# Tuning an antibody against an HTH HARE-type domain

The target was a bacterial HTH HARE-type domain-containing protein. The starting design, an antibody Fv, had no settled position on it in the model.

Target sequence: MDSKIPESLLDLQDALLSAQLRAVRQLKARKTKKQRPKKSQSMSNIDMSIDILKRTRHPLHISEIITQVKTTYGVDLDRESLVSALVKKVHRNQGVSRTSPNTFEVSNR

Starting design: VH: QVQLVQSGAEVKKPGASVKVSCKAFGYTFTKHTIHWVRQAPGQGLEWVGWIYPKIGYKNYAQKFQGRVTMTRDTSISTAYMELSRLRSDDTAVYYCARVLLALFAFDIWGQGTMVTVSS VL: DIQMTQSPSSVSASVGDRVTIACRASESIRTYLNWYQQRPGKAPQLLIYAASKLQSGVPSRFSGSGSGTDFTLTINSLQPEDFATYYCQQSYEDPLTFGGGTKLEIK

Folding the sequences together gives this model.
């Protein structure tokens, strides 16, 4: 059950940026549905996960990646979203390999 | 009780090999890397390398490439470090240590194994 | 390889003193820096990880700070059991490397 962006859009969204951190509106920051309002970070969720995999240097199960991102970056990742993003990297040959179900490592291919 | 227990002290002649064992207790051996760190008498700490027990991935400091071999036996939760062609400057205490992934740090150390190389 | 430079190499201090130990990395290691204490004849023990986080069971008189290349371990109100050798260590990339150590002696 979600509220959509109430608008006709495009041009309005560009303008909203300037308003975004108006102190008054922070209260709007309700966790509106699993719609992941988490793009305000300097590293993306996939970037944090890749960093963990690079530092670890061996395969990690998705649950371990999530734990390490929480410990290192203080961010709670959604499992399904992260798996989807990592699988896309694997499929696109973008530096991630899948070694077994839900288990990933960085690769040099 | 999480701990790493190492094999006993060894006295070797130059040119020989030594194999030190490190048995893990109280945690899932295959989930964390085991690192080896040595310390010559009166000196600092020197990293030798690591092994990831689950699949046997390993990496060695360049200084030890060609002389060190790290292995493990997952059925008895034991890691091994073998150092060949020993020299007198290999005399040191050899520690195994676990890296806890949550910390990226050596949170548990074995008691150390003194290896003395003397002619 | 990342070189870790630790200073001073030794320090004499009295119980109750405040001691500061410096560690510098030859290139940025972000916050991937750990501190260990080694008492004579014993294995090292982890004090601080991630530059500033205390390991479980470590007294609050120990603190760490820094990021990038410059790091500090501080011991407030030195206790008799704190006379030991201290090592910094980077966990940013292989080969993992240690500082040369700082021996803390009783004055």
């Amino acid at each position: 059950m979600d509220s959509k962006i109430p608008e006709s859009l495009l041009d309005l969204q560009d303008a909203l940026l300037s308003a975004q951190l108006r102190a008054v509106r922070q209260l709007k920051a309700r966790k509106t549905k699993k719609q992941r309002p988490k793009k305000s970070q300097s590293m993306s969720n996939i970037d944090m996960s890749i960093d963990i995999l690079k530092r670890t240097r061996h395969p990690l199960h998705i649950s371990e990646i999530i734990t390490q991102v929480k410990t290192t970056y203080g961010v709670d990742l959604d499992r399904e979203s992260l798996v989807s993003a990592l699988v896309k990297k694997v499929h696109r040959n973008q530096g991630v390999s899948r070694t077994s179900p839900n288990t990933f490592e960085v690769s040099n291919r | 009780q999480v701990q790493l227990v190492q094999s006993g002290a060894e006295v070797k002649k130059p040119g020989a090999s030594v194999k030190v064992s490190c048995k893990a207790f109280g945690y899932t051996f295959t989930k964390h890397t085991i690192h080896w760190v040595r310390q010559a008498p009166g000196q600092g700490l020197e990293w030798v390398g690591w092994i990831y027990p689950k699949i046997g991935y390993k990496n060695y400091a360049q200084k030890f490439q060609g002389r060190v071999t790290m292995t493990r036996d997952t059925s008895i939760s034991t890691a091994y470090m073998e150092l060949s062609r020993l020299r007198s400057d290999d005399t040191a205490v050899y520690y195994c240590a676990r890296v806890l992934l949550a910390l990226f740090a050596f949170d548990i150390w074995g008691q150390g194994t003194m290896v003395t190389v003397s002619s | 390889d990342i070189q870790m430079t630790q200073s001073p190499s030794s320090v004499s201090a009295s119980v109750g003193d405040r001691v500061t130990i410096a560690c510098r990395a030859s290139e940025s290691i972000r916050t991937y820096l750990n501190w260990y204490q080694q008492r004579p004849g014993k294995a090292p023990q982890l004090l601080i990880y991630a530059a500033s986080k205390l390991q479980s069971g470590v007294p609050s008189r120990f603190s760490g700070s820094g990021s990038g290349t410059d790091f500090t371990l501080t011991i407030n109100s030195l206790q008799p059991e704190d006379f030991a050798t201290y090592y910094c260590q980077q966990s940013y990339e292989d080969p993992l490397t240690f500082g040369g150590g700082t021996k803390l002696e009783i004055k």

All structures and binding outcomes here came from prediction, and none was measured. The prefixes H: and L: mark the antibody's heavy and light chains, each numbered sequentially, and unprefixed residues belong to the target. Each step was compared with the working design, the best one up to that point.

## Step 1: L:Tyr32Trp

L:Tyr32Trp enlarged an aromatic residue in CDR-L1 whose contacts could not be assigned. The variant's predicted grip on the target was looser than before. It also lacked a reliable pose, leaving no structural explanation, and the starting design was kept.

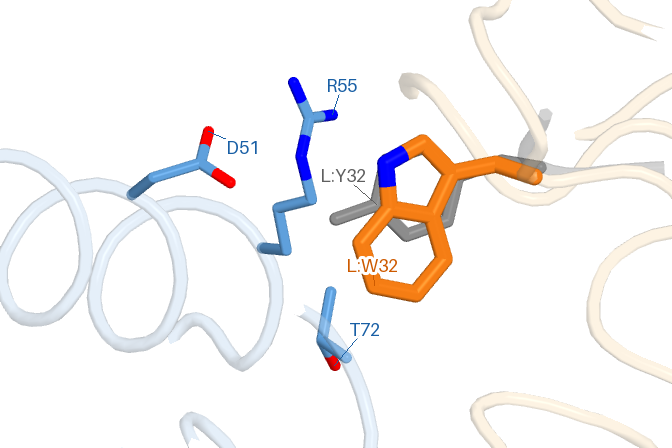
L:Tyr32Trp is shown with the old side chain in gray, the new one in orange, and target Asp51, Arg55 and Thr72 in blue. Each close-up shows one of several predicted models, with close polar atoms joined by dashes; only those that persist from model to model count as bonds in the text.

## Step 2: H:Tyr52His

H:Tyr52His put a smaller, more polar ring in CDR-H2, where the tyrosine's partners were likewise unknown. The mutation was predicted to render the antibody less potent at binding. Both the pose and the cause remained uncertain, and the tyrosine stayed.

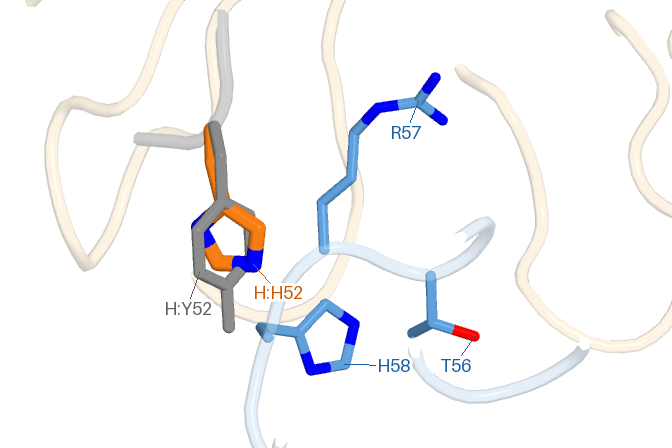
H:Tyr52His appears with target Thr56, Arg57 and His58, the old binder laid onto the new pose.

## Step 3: H:Trp50Asp

H:Trp50Asp exchanged a bulky CDR-H2 residue, again without assignable contacts, for a small acidic one. Judged against the working design, it conferred improved binding in the model.

The antibody now adopted a well-defined pose, with H:Asp50 forming a salt bridge to target Arg57. Pairing these opposite charges probably helped anchor the complex, although removing the large indole may also have made room. This variant became the working design.

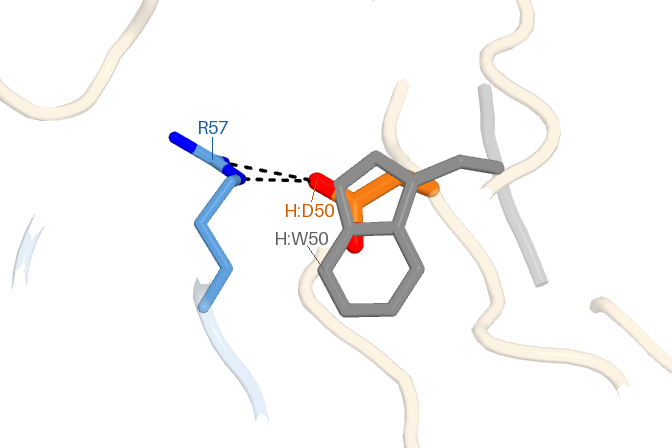
H:Trp50Asp is shown with target Arg57.

## Step 4: H:Tyr57Asp

H:Tyr57Asp replaced a CDR-H2 tyrosine that lay against target Arg57, His58 and Pro59 and hydrogen-bonded to Glu105 and Arg109. The modelled grip became far looser, and the mutation was dropped.

The antibody could no longer be placed reliably. Aspartate probably could not cover the same surface as the ring, and its charge may have repelled Glu105.

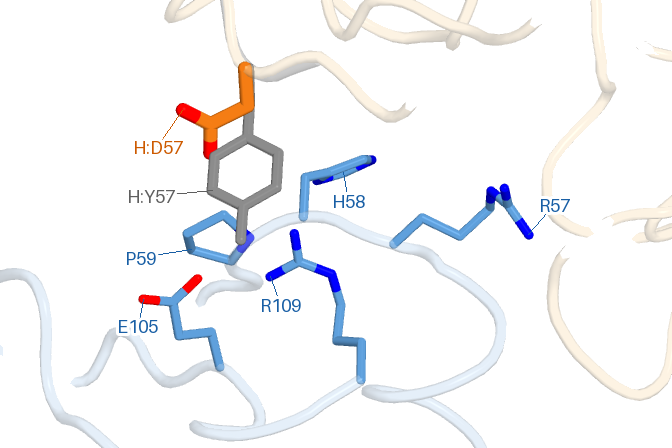
H:Tyr57Asp is laid onto the earlier design's pose, with target Arg57, His58, Pro59, Glu105 and Arg109.

## Step 5: H:Phe104Tyr/L:Arg30Lys

This step paired two conservative mutations. H:Phe104 in CDR-H3 had rested against target Arg55. L:Arg30 in CDR-L1 had touched Met43, formed a salt bridge with Asp51 and hydrogen-bonded to Tyr73, while lying near the like charge of Arg55. The pair was predicted to make the antibody a less potent binder and was set aside.

H:Tyr104 still met Arg55, but L:Lys30 had no lasting contact, and L:Leu96 lost its packing against Arg57. Lysine may have lacked the reach and branched hydrogen bonding of arginine, though neither mutation was tested alone.

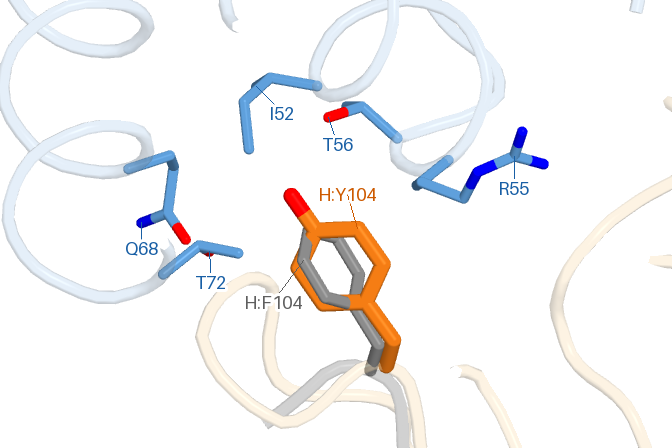
H:Phe104Tyr is shown with target Ile52, Arg55, Thr56, Gln68 and Thr72.

## Step 6: H:Tyr52His/L:Tyr32Phe

Two tyrosines changed together. H:Tyr52 had packed against target His58, while L:Tyr32 had leaned on Arg55 and hydrogen-bonded to Asp51 and Tyr73. Compared with the working design, the pair conferred greatly diminished predicted binding and was discarded.

No dependable pose remained. Phenylalanine lacks the hydroxyl for those hydrogen bonds, and H:Tyr52His had already fared poorly alone, so both may have contributed.

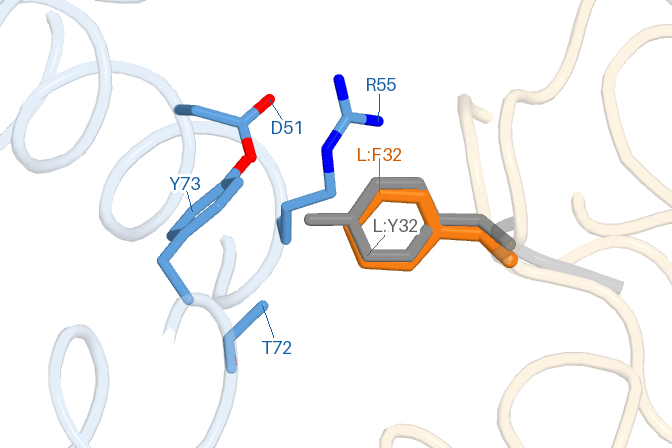
L:Tyr32Phe is shown with target Asp51, Arg55, Thr72 and Tyr73.

## Step 7: L:Ser91Phe

L:Ser91Phe placed a large ring in CDR-L3, where serine had shared a backbone hydrogen bond with target Arg55. The variant's computed grip was tighter than before.

L:Phe91 packed against Arg57, while L:Leu96 ceased to do so. An aromatic face can lie along an arginine side chain, and this may have outweighed the lost contacts. The mutation joined H:Trp50Asp in the working design.

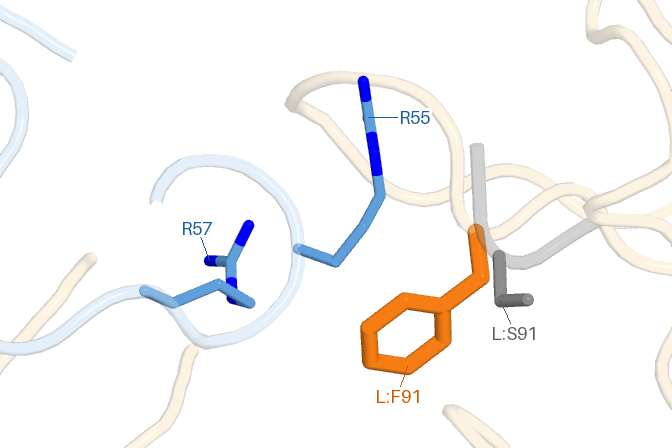
L:Ser91Phe is shown with target Arg55 and Arg57.

## Step 8: L:Arg30Met/L:Tyr32Glu

These mutations made CDR-L1 more negative. L:Arg30 had engaged target Met43, Asp51 and Tyr73, and L:Tyr32 had hydrogen-bonded to Asp51 and packed against it and Arg55. The prediction suggested a far less potent binder, so neither was retained.

L:Met30 only grazed Met43 and Tyr73. L:Glu32 packed against Arg55 and formed a salt bridge with it, and L:Leu96 regained Arg57, but L:Tyr92 lost its hold on Arg55. The new salt bridge apparently could not repay the bonds surrendered, including those to Asp51.

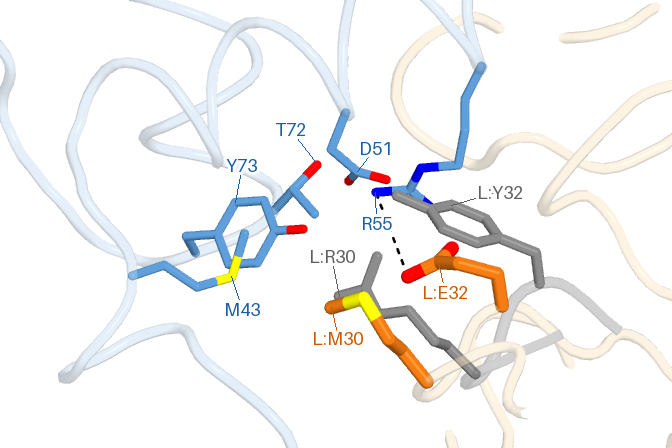
L:Arg30Met/L:Tyr32Glu is shown with target Met43, Asp51, Arg55, Thr72 and Tyr73.

## Step 9: H:Tyr52Ser

H:Tyr52Ser removed the ring that rested on target His58, leaving a small polar side chain. Judged against the working design, it conferred much poorer binding in the model and was rejected.

The pose became uncertain. A hydroxyl on a short side chain apparently could not stand in for aromatic packing.

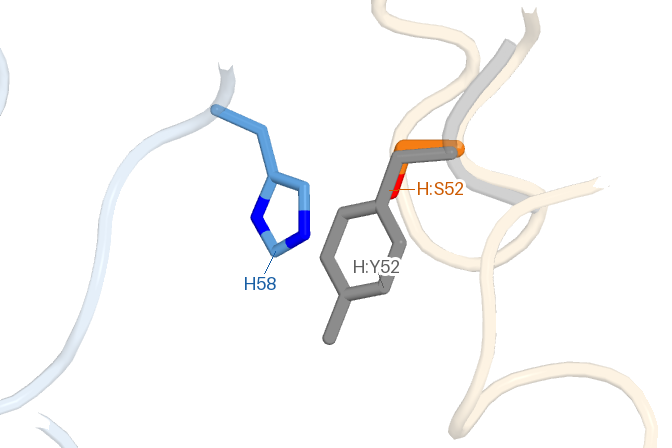
H:Tyr52Ser is shown with target His58.

## Step 10: H:Asn59Val

H:Asn59Val replaced a CDR-H2 amide that hydrogen-bonded to the backbone of target Arg57. The predicted grip was far looser, and asparagine was kept.

Valine scarcely reached Arg57, and L:Arg30 now lay near the like-charged Arg55. Because valine's side chain cannot hydrogen-bond, the missing link to the target backbone was the likely cause.

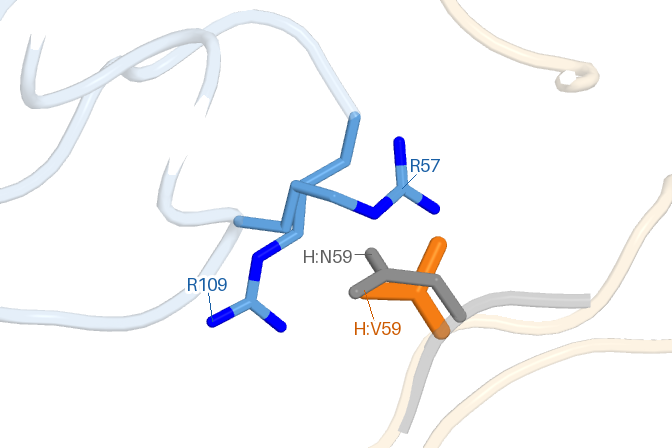
H:Asn59Val is shown with target Arg57 and Arg109.

## Step 11: H:Thr33Gln/L:Thr31Phe

Two threonines gave way to larger residues. H:Thr33 in CDR-H1 had only brushed target His58, and L:Thr31 in CDR-L1 had no consistent partner. The pair was predicted to render the antibody more potent at binding.

H:Gln33 hydrogen-bonded to the Thr56 backbone and to His58, against which it also packed. L:Phe31 settled onto Thr72 and Tyr73. Elsewhere, L:Asp94 gained packing against Arg57 as H:Trp47 and H:Tyr57 lost theirs, and H:Leu101 stopped packing against Gln68. The longer side chains probably reached surface that threonine could not, though their separate contributions were unknown. Both entered the working design.

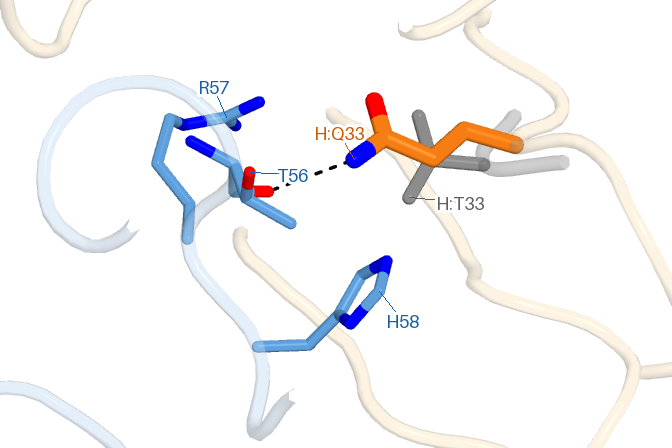
H:Thr33Gln is shown with target Thr56, Arg57 and His58.

## Step 12: L:Arg30Lys/L:Leu96Trp

Before these mutations, L:Arg30 had contacted target Met43, Asp51 and Tyr73, while L:Leu96 in CDR-L3 had hardly met Arg57. Relative to the working design, the pair conferred sharply diminished predicted binding and was dropped.

L:Trp96 packed against Arg57, H:Ala102 against Thr71, and L:Phe91 gained contacts with Arg55. However, L:Lys30 held nothing steadily, L:Phe31 lost Thr72, and L:Tyr92 no longer packed against Arg55. Disruption around CDR-L1 may have outweighed the gains, with either mutation possibly responsible.

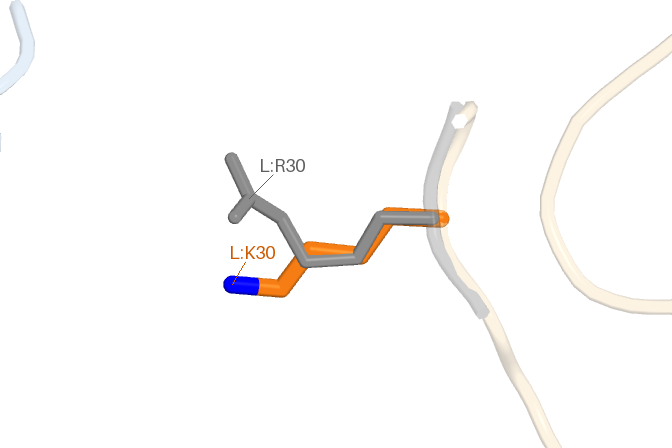
L:Arg30Lys is shown with the old binder laid onto the new pose and no target residue close enough to draw.

## Step 13: L:Tyr32Arg

L:Tyr32Arg introduced a positive charge where tyrosine had spanned target Asp51 and Arg55. The variant's modelled grip was far looser, so the tyrosine remained.

L:Arg32 formed a salt bridge with Asp51 but sat close to positive Arg55. Packing against Arg57 also passed from L:Asp94 to H:Tyr57. With opposite target charges so near each other, either arginine or the glutamate of step 8 probably attracted one while repelling the other.

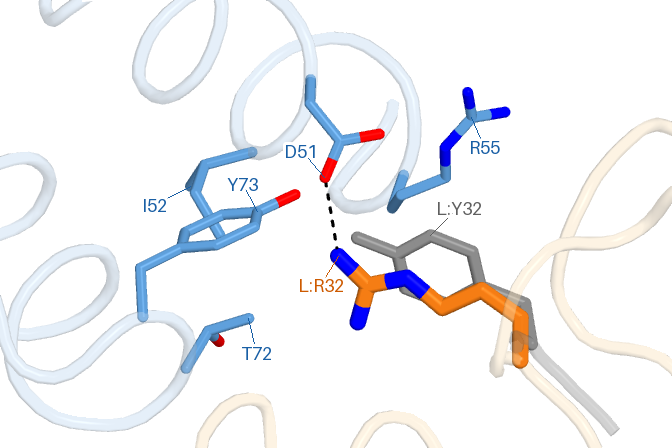
L:Tyr32Arg is shown with target Asp51, Ile52, Arg55, Thr72 and Tyr73.

## Step 14: H:Tyr52Phe/L:Leu96Val

This pair trimmed H:Tyr52, which lay against target His58, and L:Leu96, which skimmed Arg57. It was predicted to leave the antibody less potent at binding and was not carried forward.

H:Phe52 still packed against His58, and L:Val96 still grazed Arg57. The contacts did not explain the decline.

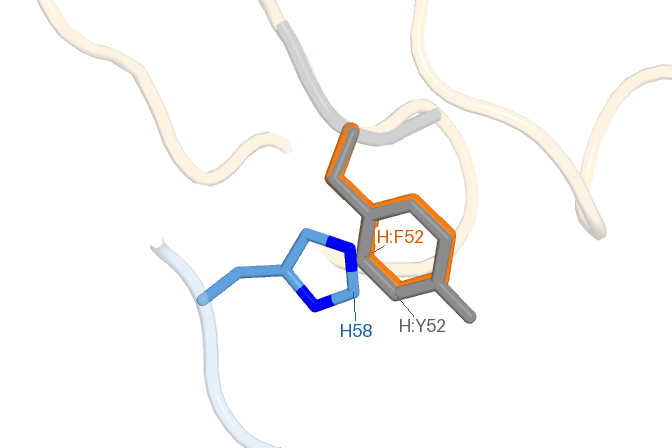
H:Tyr52Phe appears with target His58, the old binder laid onto the new pose.

## Step 15: L:Phe31Ile

L:Phe31Ile swapped the ring lying on target Thr72 and Tyr73 for a branched aliphatic group. Judged against the working design, it conferred diminished computed binding, and phenylalanine stayed.

L:Ile31 made no persistent contact, and H:Trp47 replaced L:Asp94 in packing against Arg57. Hydrophobicity alone seemed insufficient without the ring's reach and flat face.

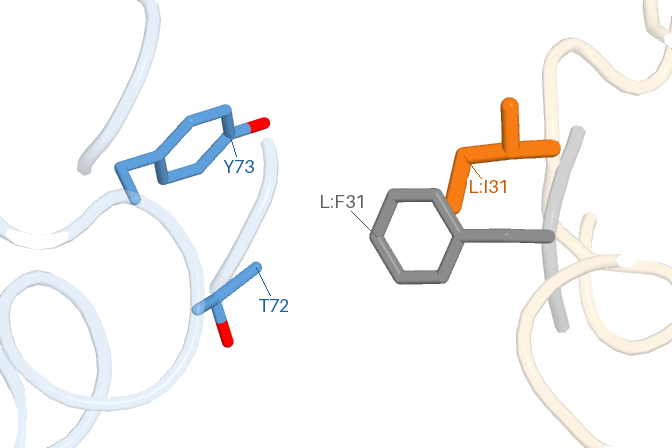
L:Phe31Ile is shown with target Thr72 and Tyr73.

## Step 16: H:Asp50Leu/L:Arg30Lys

These mutations altered two salt-bridging residues. H:Asp50 had paired with target Arg57, and L:Arg30 with Asp51 while also contacting Met43 and Tyr73. The predicted grip was far looser, and the pair was rejected.

H:Leu50 made only glancing contact with Arg57, and L:Lys30 kept just the Asp51 bridge. L:Lys53 gained a hydrogen bond to the Thr71 backbone, but H:Tyr57 lost His58, Pro59 and Glu105. Losing the acidic anchor probably mattered, consistent with step 3, although the lysine may have shared the cost.

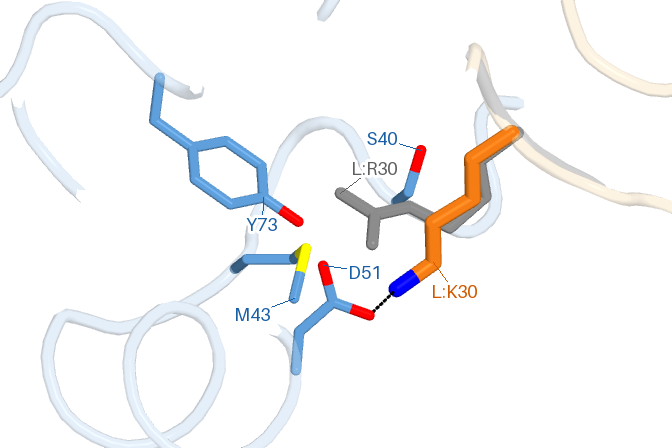
L:Arg30Lys appears with target Ser40, Met43, Asp51 and Tyr73, the old binder laid onto the new pose.

## The final design and what the predictions favored

The best design was that of step 11, carrying H:Thr33Gln/H:Trp50Asp/L:Thr31Phe/L:Ser91Phe. It had a confidently modelled interface and far better predicted binding than the start.

Final design: VH: QVQLVQSGAEVKKPGASVKVSCKAFGYTFTKHQIHWVRQAPGQGLEWVGDIYPKIGYKNYAQKFQGRVTMTRDTSISTAYMELSRLRSDDTAVYYCARVLLALFAFDIWGQGTMVTVSS VL: DIQMTQSPSSVSASVGDRVTIACRASESIRFYLNWYQQRPGKAPQLLIYAASKLQSGVPSRFSGSGSGTDFTLTINSLQPEDFATYYCQQFYEDPLTFGGGTKLEIK

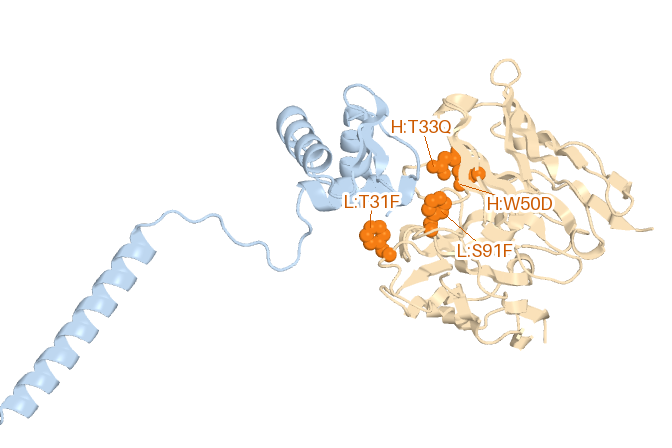
The whole final complex is shown with the target in pale blue, the binder in pale orange, and side chains that differ from the start as orange spheres.

Around the target loop from Arg57 to Pro59, the predictions favored acids, amides and rings. H:Asp50 and L:Asp94 paired with Arg57, H:Asn59 and H:Gln33 hydrogen-bonded to the backbone at Arg57 and Thr56, and H:Tyr52 and H:Tyr57 covered His58, with the latter also reaching Pro59 and Glu105. L:Phe91 was preferred to serine, although it was not among the final model's main contacts.

On the target helices, the models favored arginine at L:30 and neutral tyrosine at L:32 around Asp51, with an aromatic ring at L:31 against Thr72 and Tyr73. L:Tyr32, L:Tyr92 and H:Phe104 packed around Arg55, while H:Leu101 rested on Thr56.

The predictions argued against shrinking the CDR-H2 tyrosines, replacing polar anchors with hydrophobic residues, or placing a charge at L:32. Every variant that replaced L:Arg30 also fared worse, though always alongside another mutation. New salt bridges and extra packing were disfavored when they came at the expense of the network around Asp51 and Arg55.